Designing a minibinder for an archaeal IrrE-like protein

A loop tryptophan, bulky and aromatic among many charged side chains, is the landmark of this binding site. It belongs to the target, an IrrE N-terminal-like domain-containing protein from Archaea, and the binder is a helical miniprotein of 70 residues. Every structure and outcome here is predicted by a model, not measured in an experiment.

Target sequence, possibly one domain of the protein: MNGVRINRRLGSGLKAITQVFPGLDSDPGFRAIFNDGLRPKVLAETRVHLVPEDTYAYIDDERGNVVLGLEYLRTGDERTLYLDILHELVHIRQWHEGKELWDRRFAYVDRPTEIEAYRVAVASARELGMSDREISDYLRVEWTSRTEHERLCRHLGVKSPESRAH

Starting binder sequence: MIKLKHFLSAILKELREEAGLTPDQVVDAFLKRHPQIFDQVAYEALGKSATEEDVEKVKEYLKKFLEALE

Backbone model:
Amino acid sequence: MNGVRINRRLGSGLKAITQVFPGLDSDPGFRAIFNDGLRPKVLAETRVHLVPEDTYAYIDDERGNVVLGLEYLRTGDERTLYLDILHELVHIRQWHEGKELWDRRFAYVDRPTEIEAYRVAVASARELGMSDREISDYLRVEWTSRTEHERLCRHLGVKSPESRAH
Amino acid sequence: MIKLKHFLSAILKELREEAGLTPDQVVDAFLKRHPQIFDQVAYEALGKSATEEDVEKVKEYLKKFLEALE
């Protein structure tokens, strides 16, 4: 994320990836997601749809685009936004590979496409020097239980916090 | 969550207004257009991530939410 910036002054609409995240195209974490054949296509064609709805980040499966909440872009934590965009771009790669992104045979934290995306995000978090505590906090997904959070951390080799106060 | 309920309200109202859709049709269209929201709604409805066996419970939650909208 050295050299990656976040353009917090954009309005709603479809933006190029590098309009929203200047310098991301040169970021080692980004470049590792896509092979040399796919990376130029994604940079040219994939959009970040900035939306007024109160949301974080997800995929528009019909168009193969990232959706990102405008307020989240404006006020969100820099490291969290960076890790989230890498996570979503792994889903863009998976979309190009024809994978099912919402495979309901699996609970969210056990879904192979989510584990793969989080594995990339966690690898980048470690490159940033984030502790296991900081990475575990990032992995605290709002729509998962405490037990599911612990399982996600286990899938990713991240030391979770102590389970209960005594 | 406040974010989830605001999102549900905005989108479900739009779908209800587009045509003479039944509540079941509104819910099905919503989940087809926004598959990413299923996990969040499942957590609100069930307290856990859902799998395919829970789909009807998630749909029932959304129908009740839609019926409560003004």

At the start, the binder's helix 1 lies against target Glu53, Asp54 and Tyr56. Helix 3 reaches the landmark, Trp143, along with target Tyr58, Trp102 and Arg111, and the following loop meets target Phe106, Ala107 and Glu148. Each trial mutates the best design so far, called the reference, and is judged against it.

Trial 1. Can the P35W+Y43A+K48Y variant out-bind the starting design?

Prediction: No, it falls far short. In helix 3 of the reference, Pro35 rests on target Trp102 and Tyr43 on target Trp143 and Thr144, while loop residue Lys48 grazes target Glu148. The variant cannot be placed reliably on the target. Stripping the ring from position 43 or crowding position 35 could be responsible, but the mutations are not tested separately.

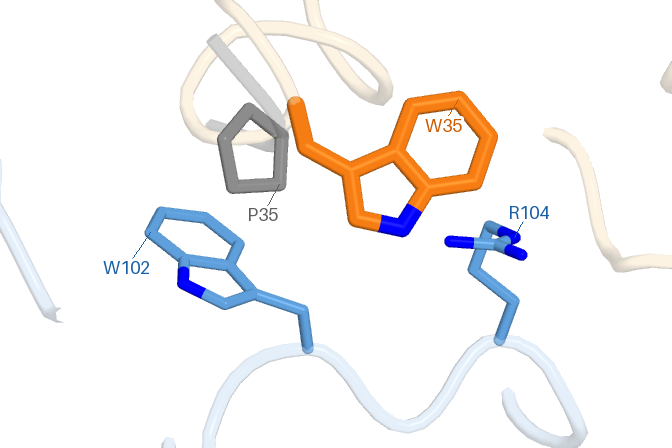
P35W beside target Trp102 and Arg104, with the old side chain gray, the new one orange and target residues blue. Dashes in these pictures mark polar contacts in a single prediction; the text follows the consensus of the predictions, so the two can differ.

Trial 2. Does I11K+Y43F reduce binding to the target?

Prediction: No, it increases it. Ile11 in helix 1 only brushes target Glu53, whereas Lys11 lies against it and forms a salt bridge. Binder Phe43 keeps the tyrosine's contacts with target Trp143 and Thr144, so the hydroxyl seems dispensable. The new charge pair is a plausible source of the gain, though either mutation may contribute. Both enter the reference.

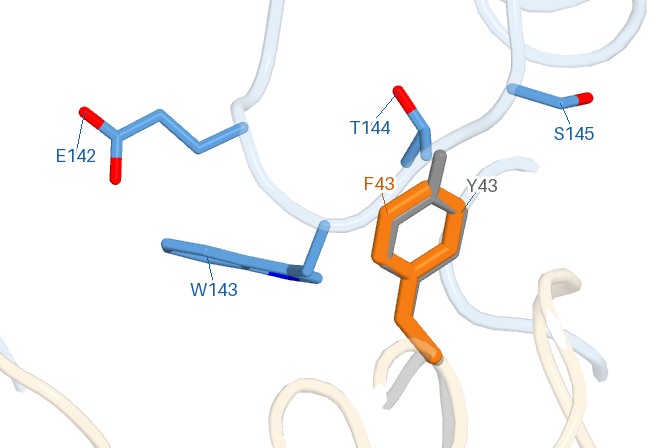
Y43F with target Glu142, Trp143, Thr144 and Ser145.

Trial 3. Is T51V likely to make the binder stickier toward the target?

Prediction: No, binding is likely about unchanged. Thr51, in the loop before helix 4, touches target Phe106 and Ala107, and the similarly sized valine keeps only Phe106. Binder Ser49 trades a hydrogen bond to the backbone of target Tyr108 for contact with Ala107, and binder Phe43 gains target Ser145. These small changes may cancel out, and Thr51 stays.

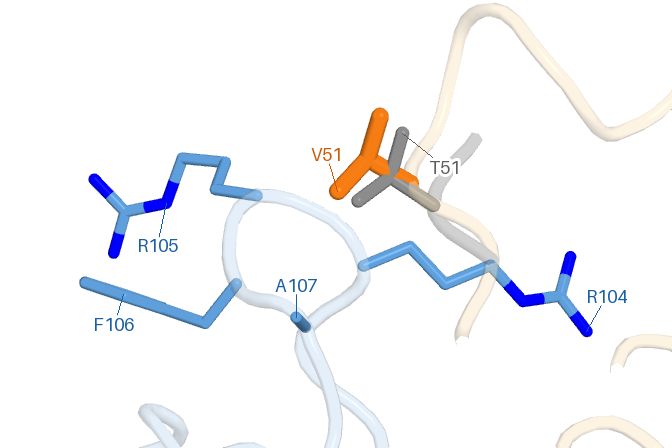
T51V with target Arg104, Arg105, Phe106 and Ala107.

Trial 4. Can the F7L variant out-bind the reference?

Prediction: No, it falls short. Leucine at this helix 1 position still meets target Glu53, as phenylalanine does, but binder Lys11 no longer nestles against that glutamate. The broad ring may support this patch better than a smaller, branched side chain, and Phe7 is kept.

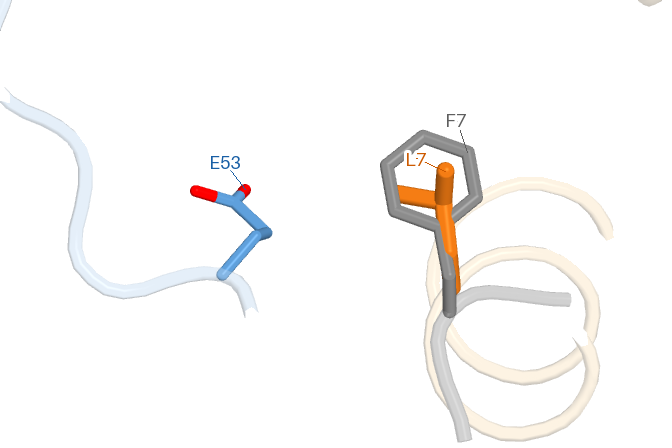
F7L with target Glu53.

Trial 5. Does R33K+H34Y reduce binding to the target?

Prediction: No, binding holds. Position 33 ends helix 2 and position 34 lies in the next loop. Neither has a lasting contact with the target in this pose, before or after mutation, which fits the tie. The reference is unchanged.

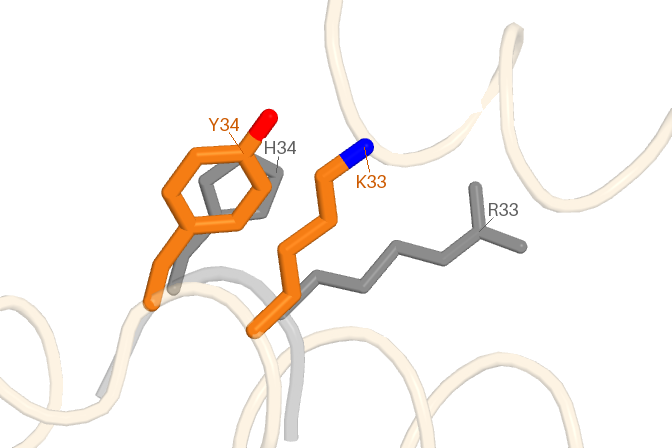
H34Y and R33K, with no target residue near enough to draw.

Trial 6. Is P35G+I37V+A50P likely to make the binder stickier?

Prediction: Yes, likely stickier. In helix 3, Gly35 gives up proline's contact with target Trp102 and makes a backbone hydrogen bond to target Arg104. Val37 reaches target Tyr58, where isoleucine had no steady partner, while loop position 50 stays at the fringe.

The whole binder shifts, bringing its Phe7 onto target Thr55 and Tyr58 and its Ala10 onto target Glu53, though it loses some contacts, including the hydrogen bond from its Lys3 to target Tyr56. Smaller side chains may let helix 3 settle differently, but no single mutation can take the credit. All three are carried forward.

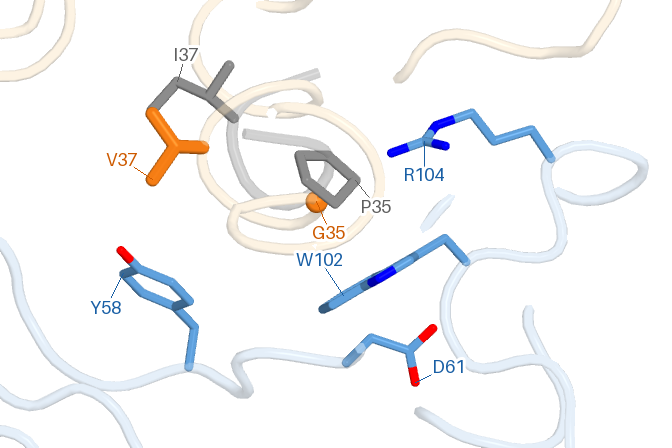
P35G and I37V with target Tyr58, Asp61, Trp102 and Arg104.

Trial 7. Can the R33K variant out-bind this new reference?

Prediction: No, it falls short by a wide margin. Binder Arg33 now lies against target Asp60 and Glu62 and forms a salt bridge with Glu62, despite the like charge of target Arg63 nearby. With lysine, no dependable pose emerges. Charge alone appears insufficient: arginine's flat guanidinium group reaches farther and offers more hydrogen bonds. The swap was probably tolerated in trial 5 because this position was not yet engaged. Arg33 stays.

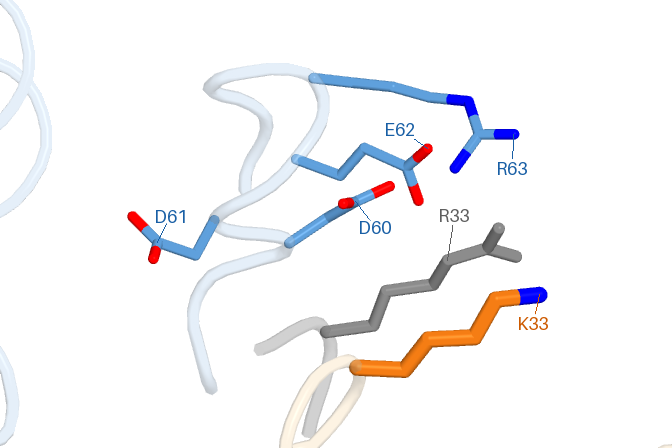
R33K with target Asp60, Asp61, Glu62 and Arg63.

Trial 8. Does M1N+K48R reduce binding to the target?

Prediction: No, it strengthens it. Met1, at the binder's tip, skims target Asp54, Tyr56 and Glu142, while Asn1 has no stable partner. Loop residue 48 just reaches target Glu148 as either lysine or arginine. The contacts do not explain the gain, but both mutations join the reference.

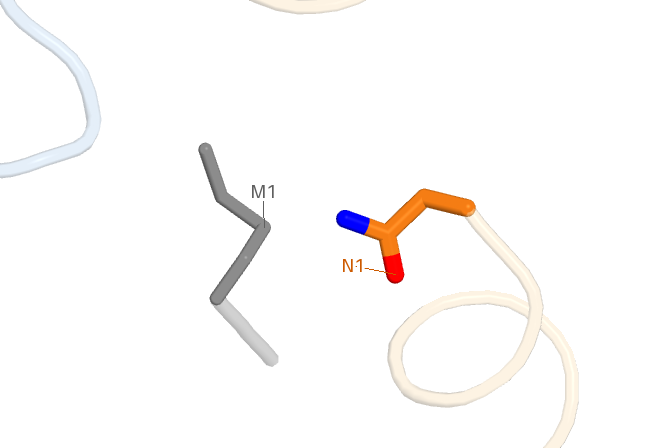
M1N, with the old binder laid onto the new pose and no target residue near enough to draw.

Trial 9. Is F7Q likely to make the binder stickier?

Prediction: No, likely less sticky. Binder Phe7 spans target Glu53, Thr55 and Tyr58. Glutamine keeps Glu53 and adds a hydrogen bond to Thr55, but loses the close packing against Thr55 and Tyr58. Together with the leucine result, this suggests that the ring's broad surface is what counts, and Phe7 remains.

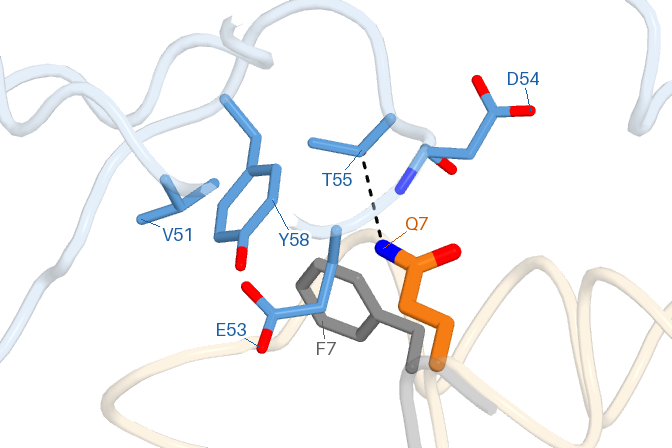
F7Q with target Val51, Glu53, Asp54, Thr55 and Tyr58.

Trial 10. Can the E18Q+F43I variant out-bind the reference?

Prediction: No, it trails far behind. Binder Glu18 sits in a loop with no steady target contact, whereas Phe43 covers target Trp143, Thr144 and Ser145. The variant has no trustworthy pose and is dropped. F43I is the likelier cause, since a beta-branched side chain cannot present a flat face to tryptophan, although E18Q cannot be excluded.

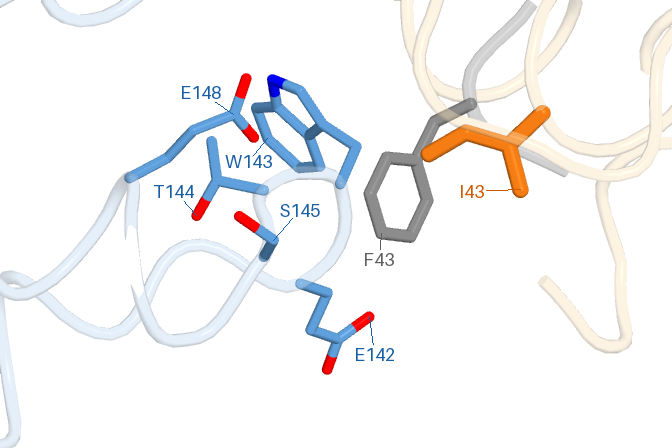
F43I, with the variant laid onto the earlier design's pose, beside target Glu142, Trp143, Thr144, Ser145 and Glu148.

Trial 11. Does E18F+K32L reduce binding to the target?

Prediction: Yes, it reduces it greatly. Lys32 in helix 2 holds target Asp61 through a salt bridge and a hydrogen bond between backbones. Leucine cannot pair with that charge, and Phe18 puts a greasy ring on a binder loop outside the interface. Either could matter, and the variant's placement is too uncertain to tell. Neither is kept.

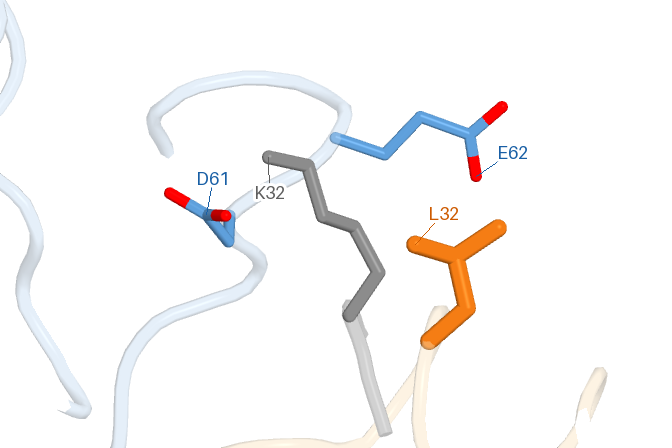
K32L with target Asp61 and Glu62.

Trial 12. Is H34Y likely to make the binder stickier?

Prediction: Yes, it likely sticks better. Binder His34 touches and hydrogen-bonds to target Tyr58, while the larger tyrosine leans on target Asp60 instead. The pose shifts: binder Asn1 gains hydrogen bonds to target Tyr56 and Glu142, and target Glu53 loses its contact with binder Phe7 and its salt bridge with Lys11, but also escapes the like charge of binder Glu14.

The benefit may come from this overall reseating. That would fit trial 5, where Tyr34, paired with Lys33 in an earlier pose, had no target partner. H34Y enters the reference.

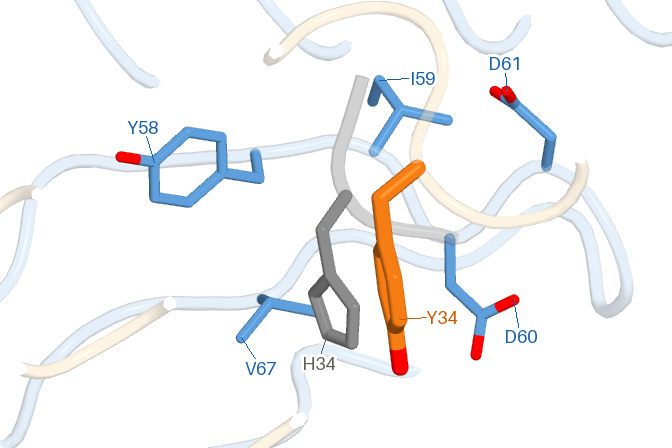
H34Y with target Tyr58, Ile59, Asp60, Asp61 and Val67.

Trial 13. Can the Q40M variant out-bind the reference?

Prediction: No, it falls far short. Gln40 in helix 3 fits against target Tyr58 and Trp143 and hydrogen-bonds to the tyrosine. Methionine is similar in size but lacks the amide, and the variant finds no convincing pose. This spot seems to need a polar tip despite its aromatic surroundings, and Gln40 stays.

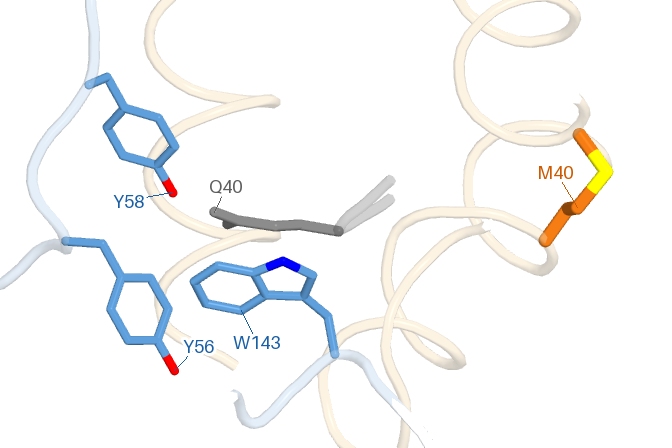
Q40M, with the variant laid onto the earlier design's pose, beside target Tyr56, Tyr58 and Trp143.

Trial 14. Does V26A+T51V reduce binding to the target?

Prediction: Yes, sharply. Position 26 in helix 2 has no steady target contact in either form. Binder Thr51 grazes target Arg104, whereas Val51 settles on target Ala107, and binder Asn1 loses its bonds to target Tyr56 and Glu142. Since T51V alone was neutral in an earlier reference, V26A may be loosening the binder's own packing, but the trial does not isolate it. Both are discarded.

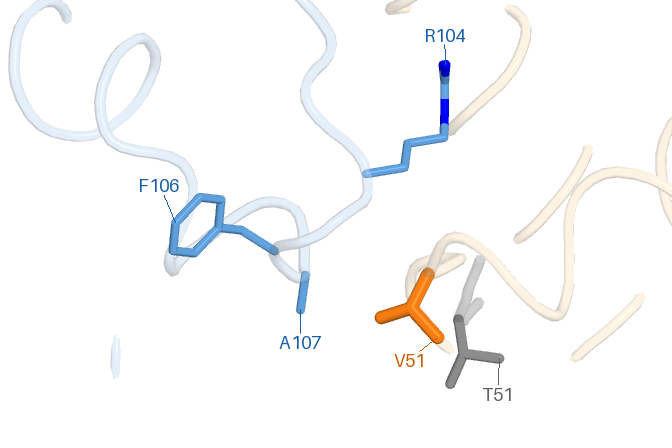
T51V with target Arg104, Phe106 and Ala107.

Trial 15. Is R33K+R48K likely to make the binder stickier?

Prediction: No, likely far less sticky. Binder Arg33 now forms salt bridges with target Asp60 and Glu62, and its backbone bonds to that of target Asp61. Lys33 merely brushes Glu62, and new salt bridges from helix 1 do not appear to compensate. Loop position 48 has no regular partner either way, so suspicion falls on R33K. The reference stands.

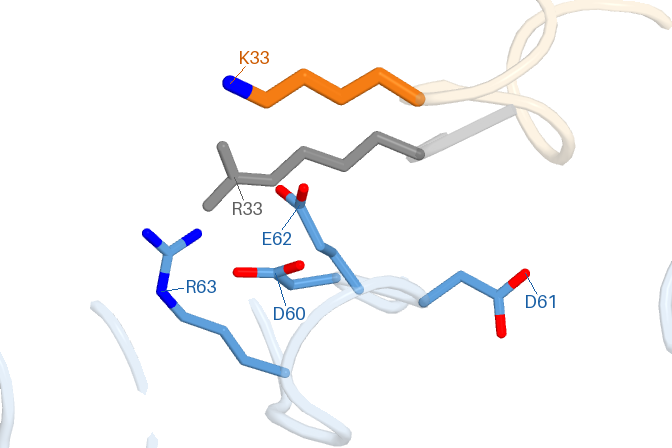
R33K beside target Asp60, Asp61, Glu62 and Arg63.

Trial 16. Can the Q25E+R33K+T51V variant out-bind the reference?

Prediction: No, it lags far behind. Position 25 in helix 2 stays clear of the target, and binder Val51 makes only glancing contacts. Lys33 loses arginine's entire hold on target Asp60 through Glu62, and the pose shifts. That loss is the most plausible cause, though the other mutations may contribute. None is retained.

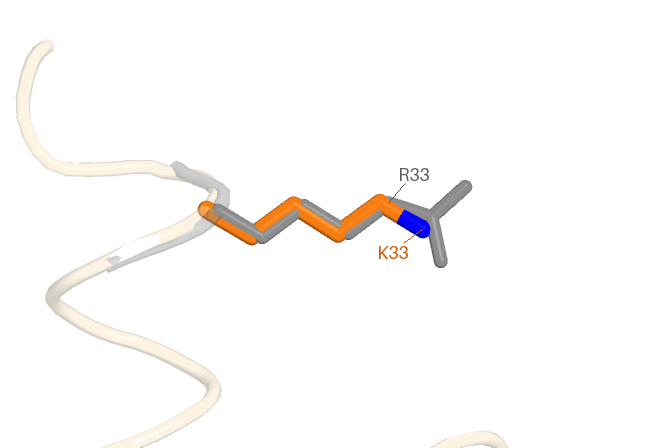
R33K, with the old binder laid onto the new pose and no target residue near enough to draw.

Trial 17. Does K3L+R33K reduce binding to the target?

Prediction: Yes, by a large amount. In helix 1, Leu3 keeps lysine's contacts with target Asp54 and Tyr56 but loses the packing and backbone hydrogen bond to Thr55. Binder Lys33 again scarcely reaches target Glu62. Because R33K alone was so costly in trial 7, the effect of K3L remains unclear, and the pair is rejected.

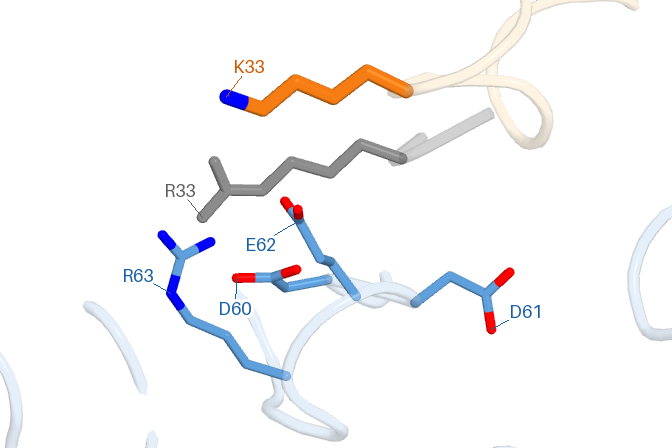
R33K near target Asp60, Asp61, Glu62 and Arg63.

Which design comes out best? It is the one from trial 12, carrying M1N+I11K+H34Y+P35G+I37V+Y43F+K48R+A50P. It is predicted to bind far better than the start, and its interface is modelled with confidence.

Final binder sequence: NIKLKHFLSAKLKELREEAGLTPDQVVDAFLKRYGQVFDQVAFEALGRSPTEEDVEKVKEYLKKFLEALE

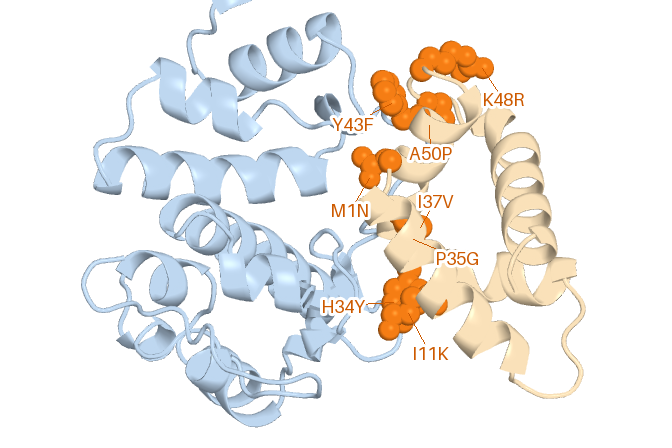
The whole final complex, with the target pale blue, the binder pale orange and side chains that differ from the start as orange spheres.

What does this target want from a binder? The predictions favor arginine at binder position 33 against target Asp60 and Glu62, glutamine at 40 to hydrogen-bond with target Tyr58, and phenylalanine at 7 over target Thr55 and Tyr58. Single mutations support each of these, as well as tyrosine at 34 once that loop meets the target. Combined mutations suggest an aromatic ring at 43 against target Trp143 and small residues at 35 and 37. Binder Gln36 and Asp39 supply modelled polar links to target Glu88 and Arg111, respectively, though neither is varied.

The predictions disfavor lysine for an engaged Arg33, methionine at 40, and removal of the ring at 7 or, less certainly, 43. They also suggest caution with binder Val26 and Lys32. Above all, they favor judging each mutation in the current pose, since a swap that is harmless outside the interface can become costly once the binder shifts.